Side-chain swaps in an antibody against phosphoenolpyruvate–glycerone phosphotransferase

The target was a phosphoenolpyruvate–glycerone phosphotransferase, or possibly one domain of it, from the Terrabacteria group of bacteria.

Target sequence: MVGLVIVSHSEKIAEGVRDLAKQIAGEAVRIEAAGGVADHKIGTDALRIEHAIRLADTGDGAVVLLDLGSAVLSTETALEFLDDARRGRVLIADAPLVEGTMTAAICASTGASLKEVVSAAKEACNANKL

The starting antibody Fv: VH: QVQLVQSGAEVKKPGASVKVSCKASGYTFLLYRMVWVRQAPGQGLEWMGDLQTVSGRAFYSENFKGRVTMTRDTSTSTVYMELSSLRSEDTAVYYCARLDVSFDTLDHWGQGTLVTVSS VL: DIQMTQSPSSLSASVGDRVTITCQASQDILFNLSWYQQKPGKAPKLLIYYANILEDGVPSRFSGSGSGQDYTLTISSLQPEDFATYYCLQFSVRSQTFGQGTKLEIK

The site combined helical residues, including L47, S70, L73, E76, E80 and F81, with loop residues such as H9, V37, I42 and T44. Target residues carry no prefix here, while H: and L: mark the binder's heavy and light chains, each numbered sequentially. All structures and outcomes were computed, and none was measured.

Step 1 made H:V101I in CDR-H3, and the predicted grip on the target was about as tight as before. Isoleucine kept valine's backbone hydrogen bonds to T44 and S74 and its packing on L73 and S74, and also reached T77. The extra carbon fitted without evident benefit, so the starting sequence remained the working design.

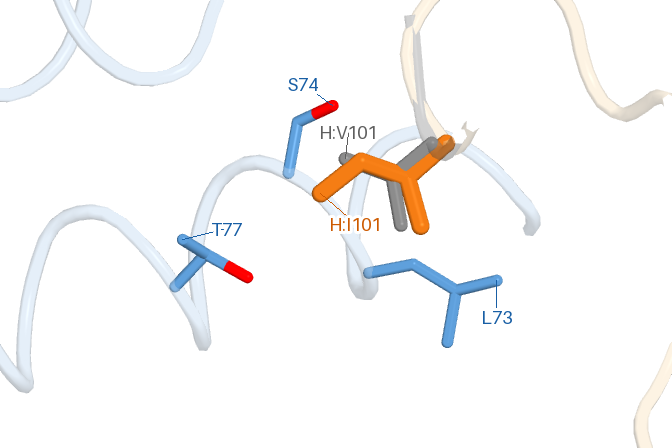
H:V101I beside L73, S74 and T77, with the old side chain gray, the new one orange and target residues blue. In every panel, a dashed line is a polar contact in that particular model; only those that persist from model to model count as bonds in the text.

Step 2 combined H:S55T, H:R57Y, H:F103V and L:F91S, and modelled binding was far inferior to the working design's. Previously H:S55 had rested on E80, H:R57 had formed a salt bridge with it, H:F103 had covered V37, and L:F91 had grazed S70 and L73. The variant could not be placed reliably, leaving the cause unresolved.

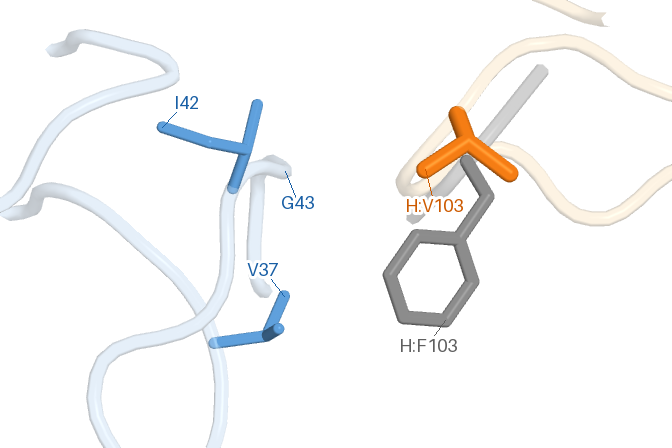
H:F103V with V37, I42 and G43.

Step 3 paired H:V101I with L:Y50W in CDR-L2, which improved predicted affinity. Tryptophan lay against H9 and I42, giving up tyrosine's hydrogen bond to H9 and its contact with G43. Isoleucine again reached T77, though its hydrogen bond to S74 lapsed. Since H:V101I alone had been neutral, the broader ring probably supplied the gain, by itself or with the isoleucine. Both swaps entered the working design.

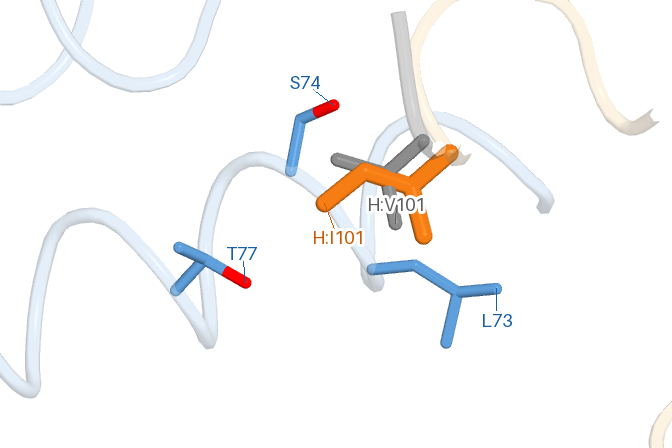
H:V101I with L73, S74 and T77.

Step 4 made H:S55T alone, and by the model's reckoning this was a far weaker binder. Serine had sat against E80, whereas the threonine variant found no dependable pose. A methyl branch so near the backbone may have crowded or reshaped CDR-H2, and could have been enough to spoil step 2.

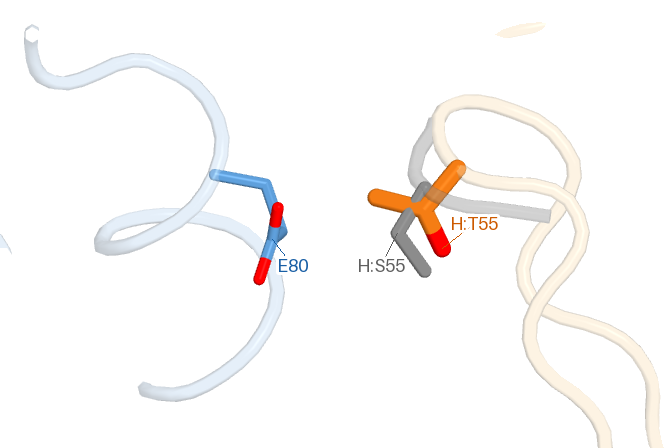
H:S55T beside E80.

Step 5 introduced H:L31V, H:R57Y, H:F103S and H:D104N, and the binder was expected to bind far worse. H:R57 no longer had a steady partner, but H:L31 had packed against L47 and F81, H:F103 against V37, and H:D104 had hydrogen-bonded to S70. Shrinking two hydrophobic side chains plausibly hurt, although no trustworthy pose emerged to show it.

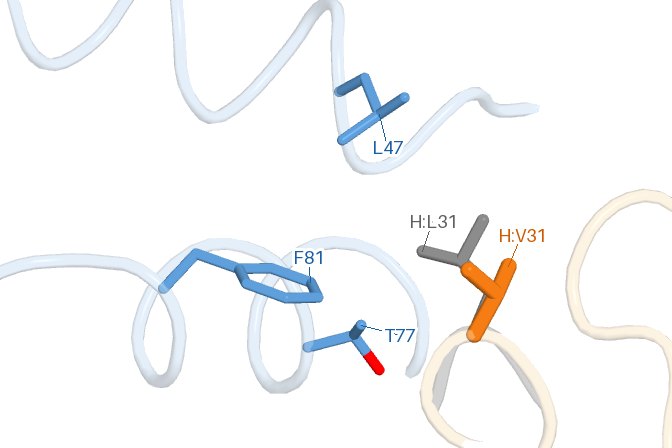
H:L31V with L47, T77 and F81, the variant laid onto the earlier design's pose.

Step 6 installed H:L30Y, H:S55Y, H:I101Y and H:D104H, giving a far inferior binder in the prediction. The old side chains had met T77 and F81 lightly, E80, the L73–T77 stretch, and S70, respectively. Four rings may have been too bulky there, but the variant's placement was too uncertain to tell.

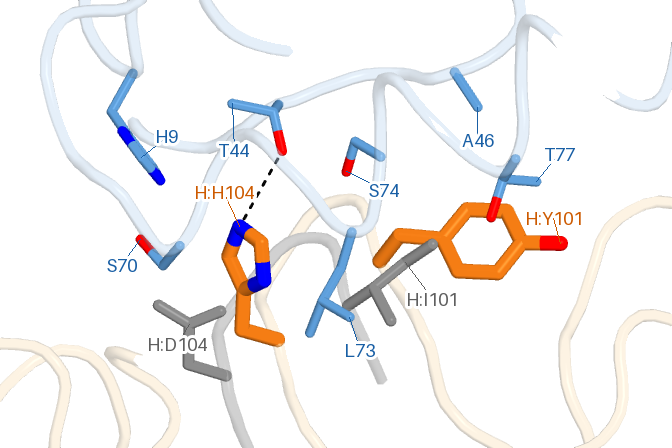
H:I101Y and H:D104H with H9, T44, S70, L73, S74 and T77.

Step 7 made H:L30D in CDR-H1, and the computed grip was essentially no tighter or looser. Leucine had only brushed T77 and F81. Aspartate settled against F81, while L:F91 lost its packing on L73. Tolerance of so different a side chain suggested a peripheral position, and the swap was not kept.

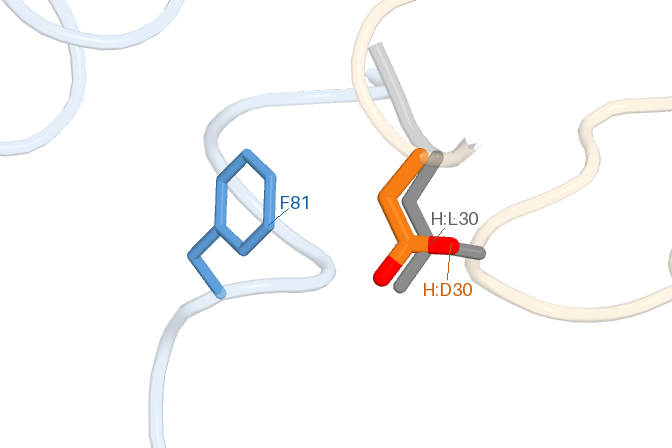
H:L30D beside F81.

Step 8 brought together H:L30T, H:I101K, H:F103Y and H:D104N, and predicted binding fell far below the working design's. No convincing complex formed. Lysine put a charge where isoleucine had covered L73, S74 and T77, a plausible liability, but the residues contacting V37 and S70 had changed too.

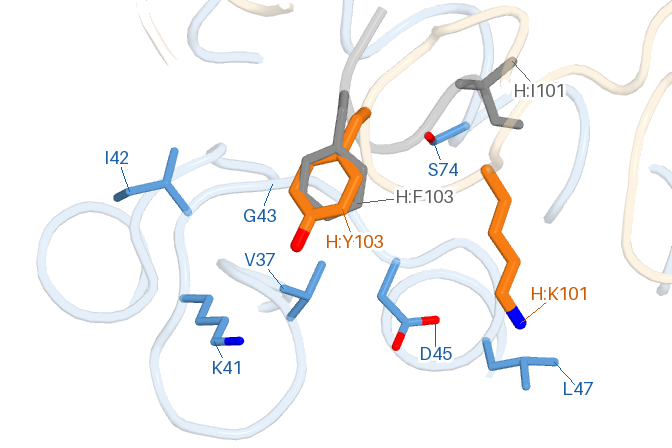
H:I101K and H:F103Y with V37, I42, G43, D45, L47 and S74.

Step 9 made H:R33Y in CDR-H1, which improved modelled affinity. Arginine's salt bridge to E76 gave way to tyrosine packing on L73, and H:I101 regained its backbone hydrogen bond to S74. Covering a leucine was apparently worth more than an ion pair that had to compete with water, especially as L:R94 also paired with E76. The swap joined the working design.

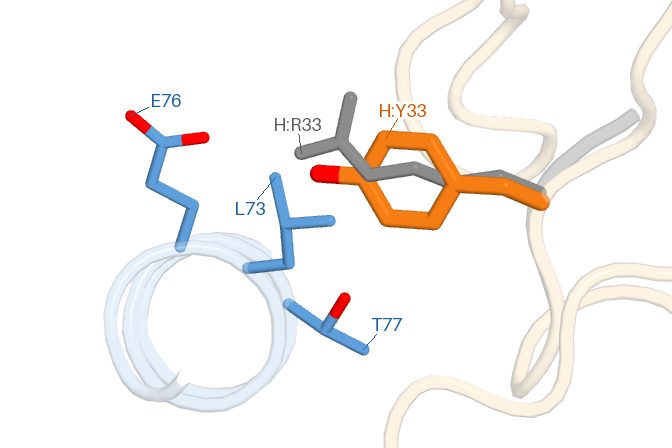
H:R33Y with L73, E76 and T77.

Step 10 made H:L106T in CDR-H3, and the model judged it about as good a binder as the working design. Neither side chain touched the target consistently. H:I101 lost its S74 hydrogen bond and T77 packing at no clear cost, and leucine was retained.

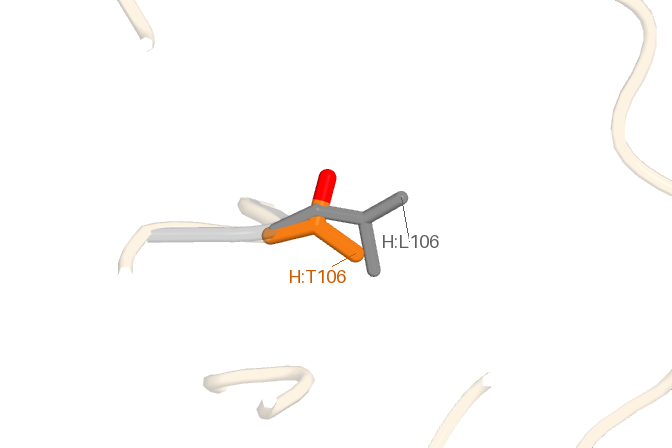
H:L106T, with no target residue close enough to draw.

Step 11 combined H:Q52S, H:V54F, H:S55R and H:F103M, and binding was expected to be far worse. Serine hydrogen-bonded to E80, replacing glutamine's bond to the E76 backbone, and phenylalanine lay on E80 and F81 as valine had. Arginine bonded to the backbones of E80 and L82 but approached the like-charged R87. Methionine only skimmed V37 and I42. Repulsion and poorer cover of V37 were both possible causes.

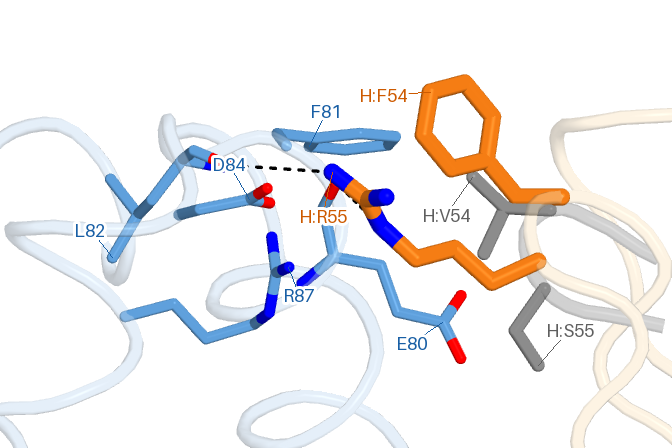
H:S55R and H:V54F with E80, F81, L82, D84 and R87.

Step 12 installed H:S55R alone, and it proved an inferior binder in the model. Where serine had simply rested on E80, arginine added salt bridges to E80 and D84 and hydrogen bonds to the E80 and L82 backbones. However, both it and H:R57 lay near R87, and clustered positive charge may have outweighed the new bonds. The smaller loss than in step 11 implied that the other swaps there had added harm.

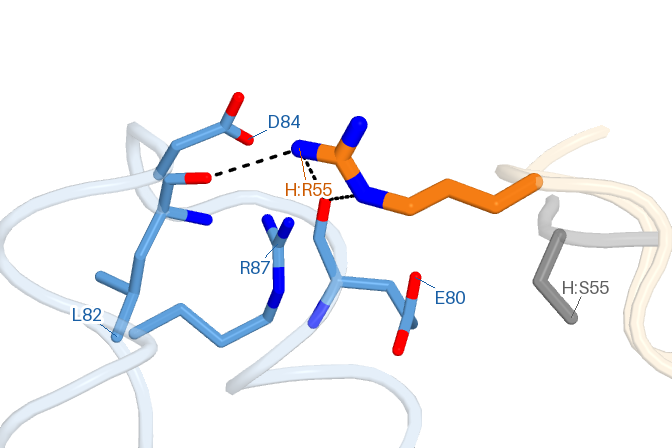
H:S55R with E80, L82, D84 and R87.

Step 13 made H:Y33Q, H:S102Y, H:D104Y and L:F91Y, and the predicted grip was far looser. H:Y33 had packed on L73, H:S102 had hydrogen-bonded twice to the T44 backbone, H:D104 had bonded to S70, and L:F91 had by then settled on S70 and L73. Tyrosines may not have fitted the small polar positions in CDR-H3, but without a credible pose this remained a guess.

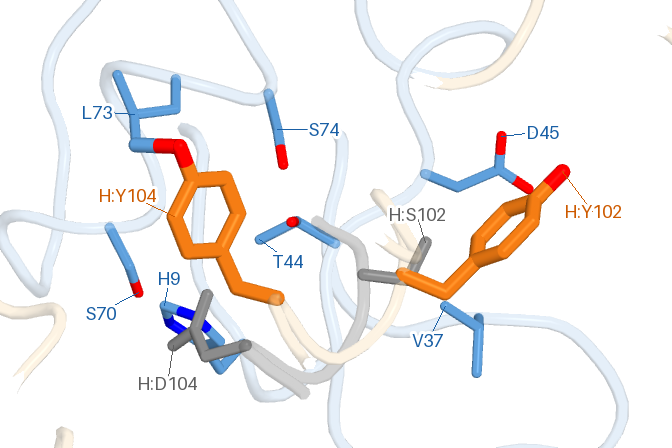
H:S102Y and H:D104Y with H9, V37, T44, D45, S70, L73 and S74.

Step 14 paired H:V54M with H:F103N, and computed binding was far inferior to the working design's. Methionine preserved valine's packing on E80 and F81. Asparagine let go of V37, and neighbouring H:S102 lost a hydrogen bond to T44. That pointed toward the missing phenyl ring, though neither swap was tried alone.

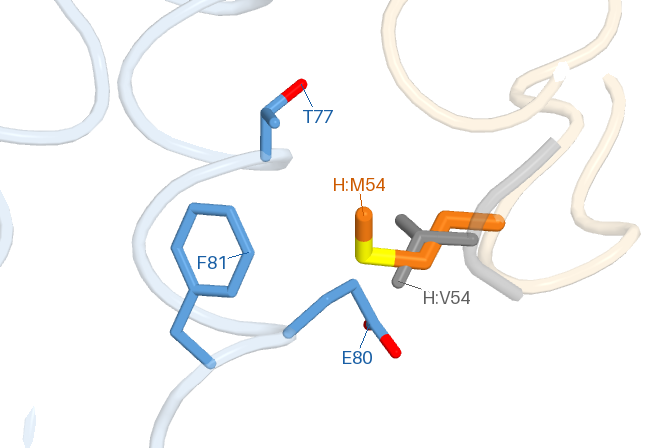
H:V54M with T77, E80 and F81.

Step 15 combined H:L30K, H:D100N, L:L30I and L:F91K, which greatly improved predicted affinity. H:K30 brushed T77 and F81 as leucine had, and H:N100, like aspartate, had no steady contact. L:I30 newly grazed L68, while L:K91 only skimmed L73, where phenylalanine had packed on it and S70. Nearby L:V93 gained packing on G69 and V72, while the bond from H:I101 to S74 and the contact of L:W50 with G43 lapsed. These contacts hardly explained so large a gain. Added positive charge may have suited a site containing D45, E76 and E80, but no single swap could be credited. All four were kept.

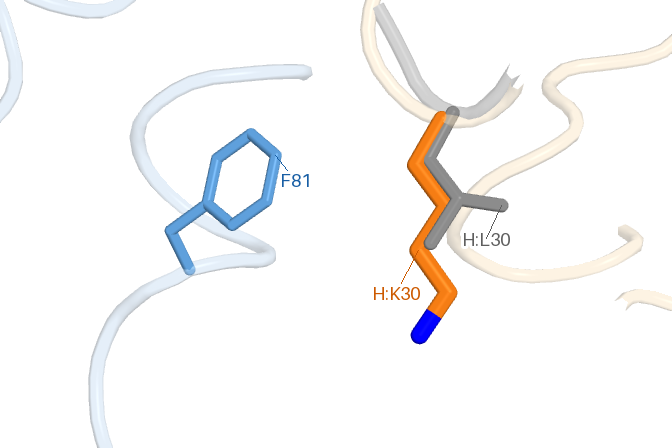
H:L30K beside F81.

That design was the best overall, predicted to bind far better than the start and with a confidently modelled interface. It carried H:L30K, H:R33Y, H:D100N, H:V101I, L:L30I, L:Y50W and L:F91K.

Final sequence: VH: QVQLVQSGAEVKKPGASVKVSCKASGYTFKLYYMVWVRQAPGQGLEWMGDLQTVSGRAFYSENFKGRVTMTRDTSTSTVYMELSSLRSEDTAVYYCARLNISFDTLDHWGQGTLVTVSS VL: DIQMTQSPSSLSASVGDRVTITCQASQDIIFNLSWYQQKPGKAPKLLIYWANILEDGVPSRFSGSGSGQDYTLTISSLQPEDFATYYCLQKSVRSQTFGQGTKLEIK

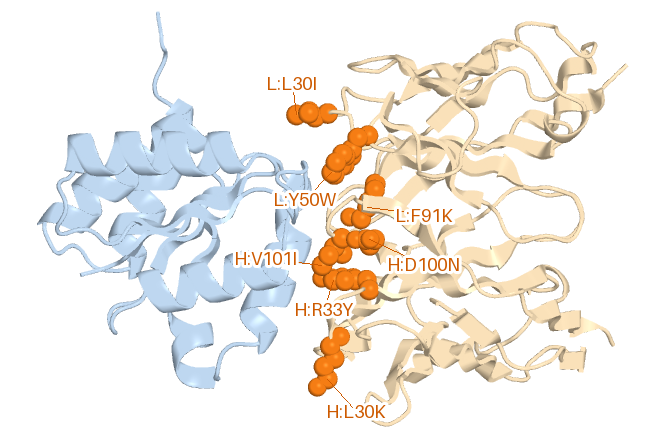
The final complex, with the target pale blue, the binder pale orange and side chains that differ from the start as orange spheres.

The predictions favored hydrophobic cover for this target: tyrosine at H:33 and isoleucine or valine at H:101 over L73, and tryptophan at L:50 over H9 and I42. The best design also kept H:L31 on L47 and F81, H:V54 on E80 and F81, H:F103 on V37, and L:V93 on G69 and V72. Its polar anchors ran from H:101 and H:S102 to T44, and from H:Q52 and L:R94 to E76.

They favored a small serine at H:55, where threonine and arginine each lowered predicted binding. Added positive charge accompanied the largest gain but appeared unwelcome near R87. Every variant that replaced H:F103 or H:D104 fared far worse, always alongside other swaps, so both seemed safer left alone, while H:30 and H:106 tolerated change.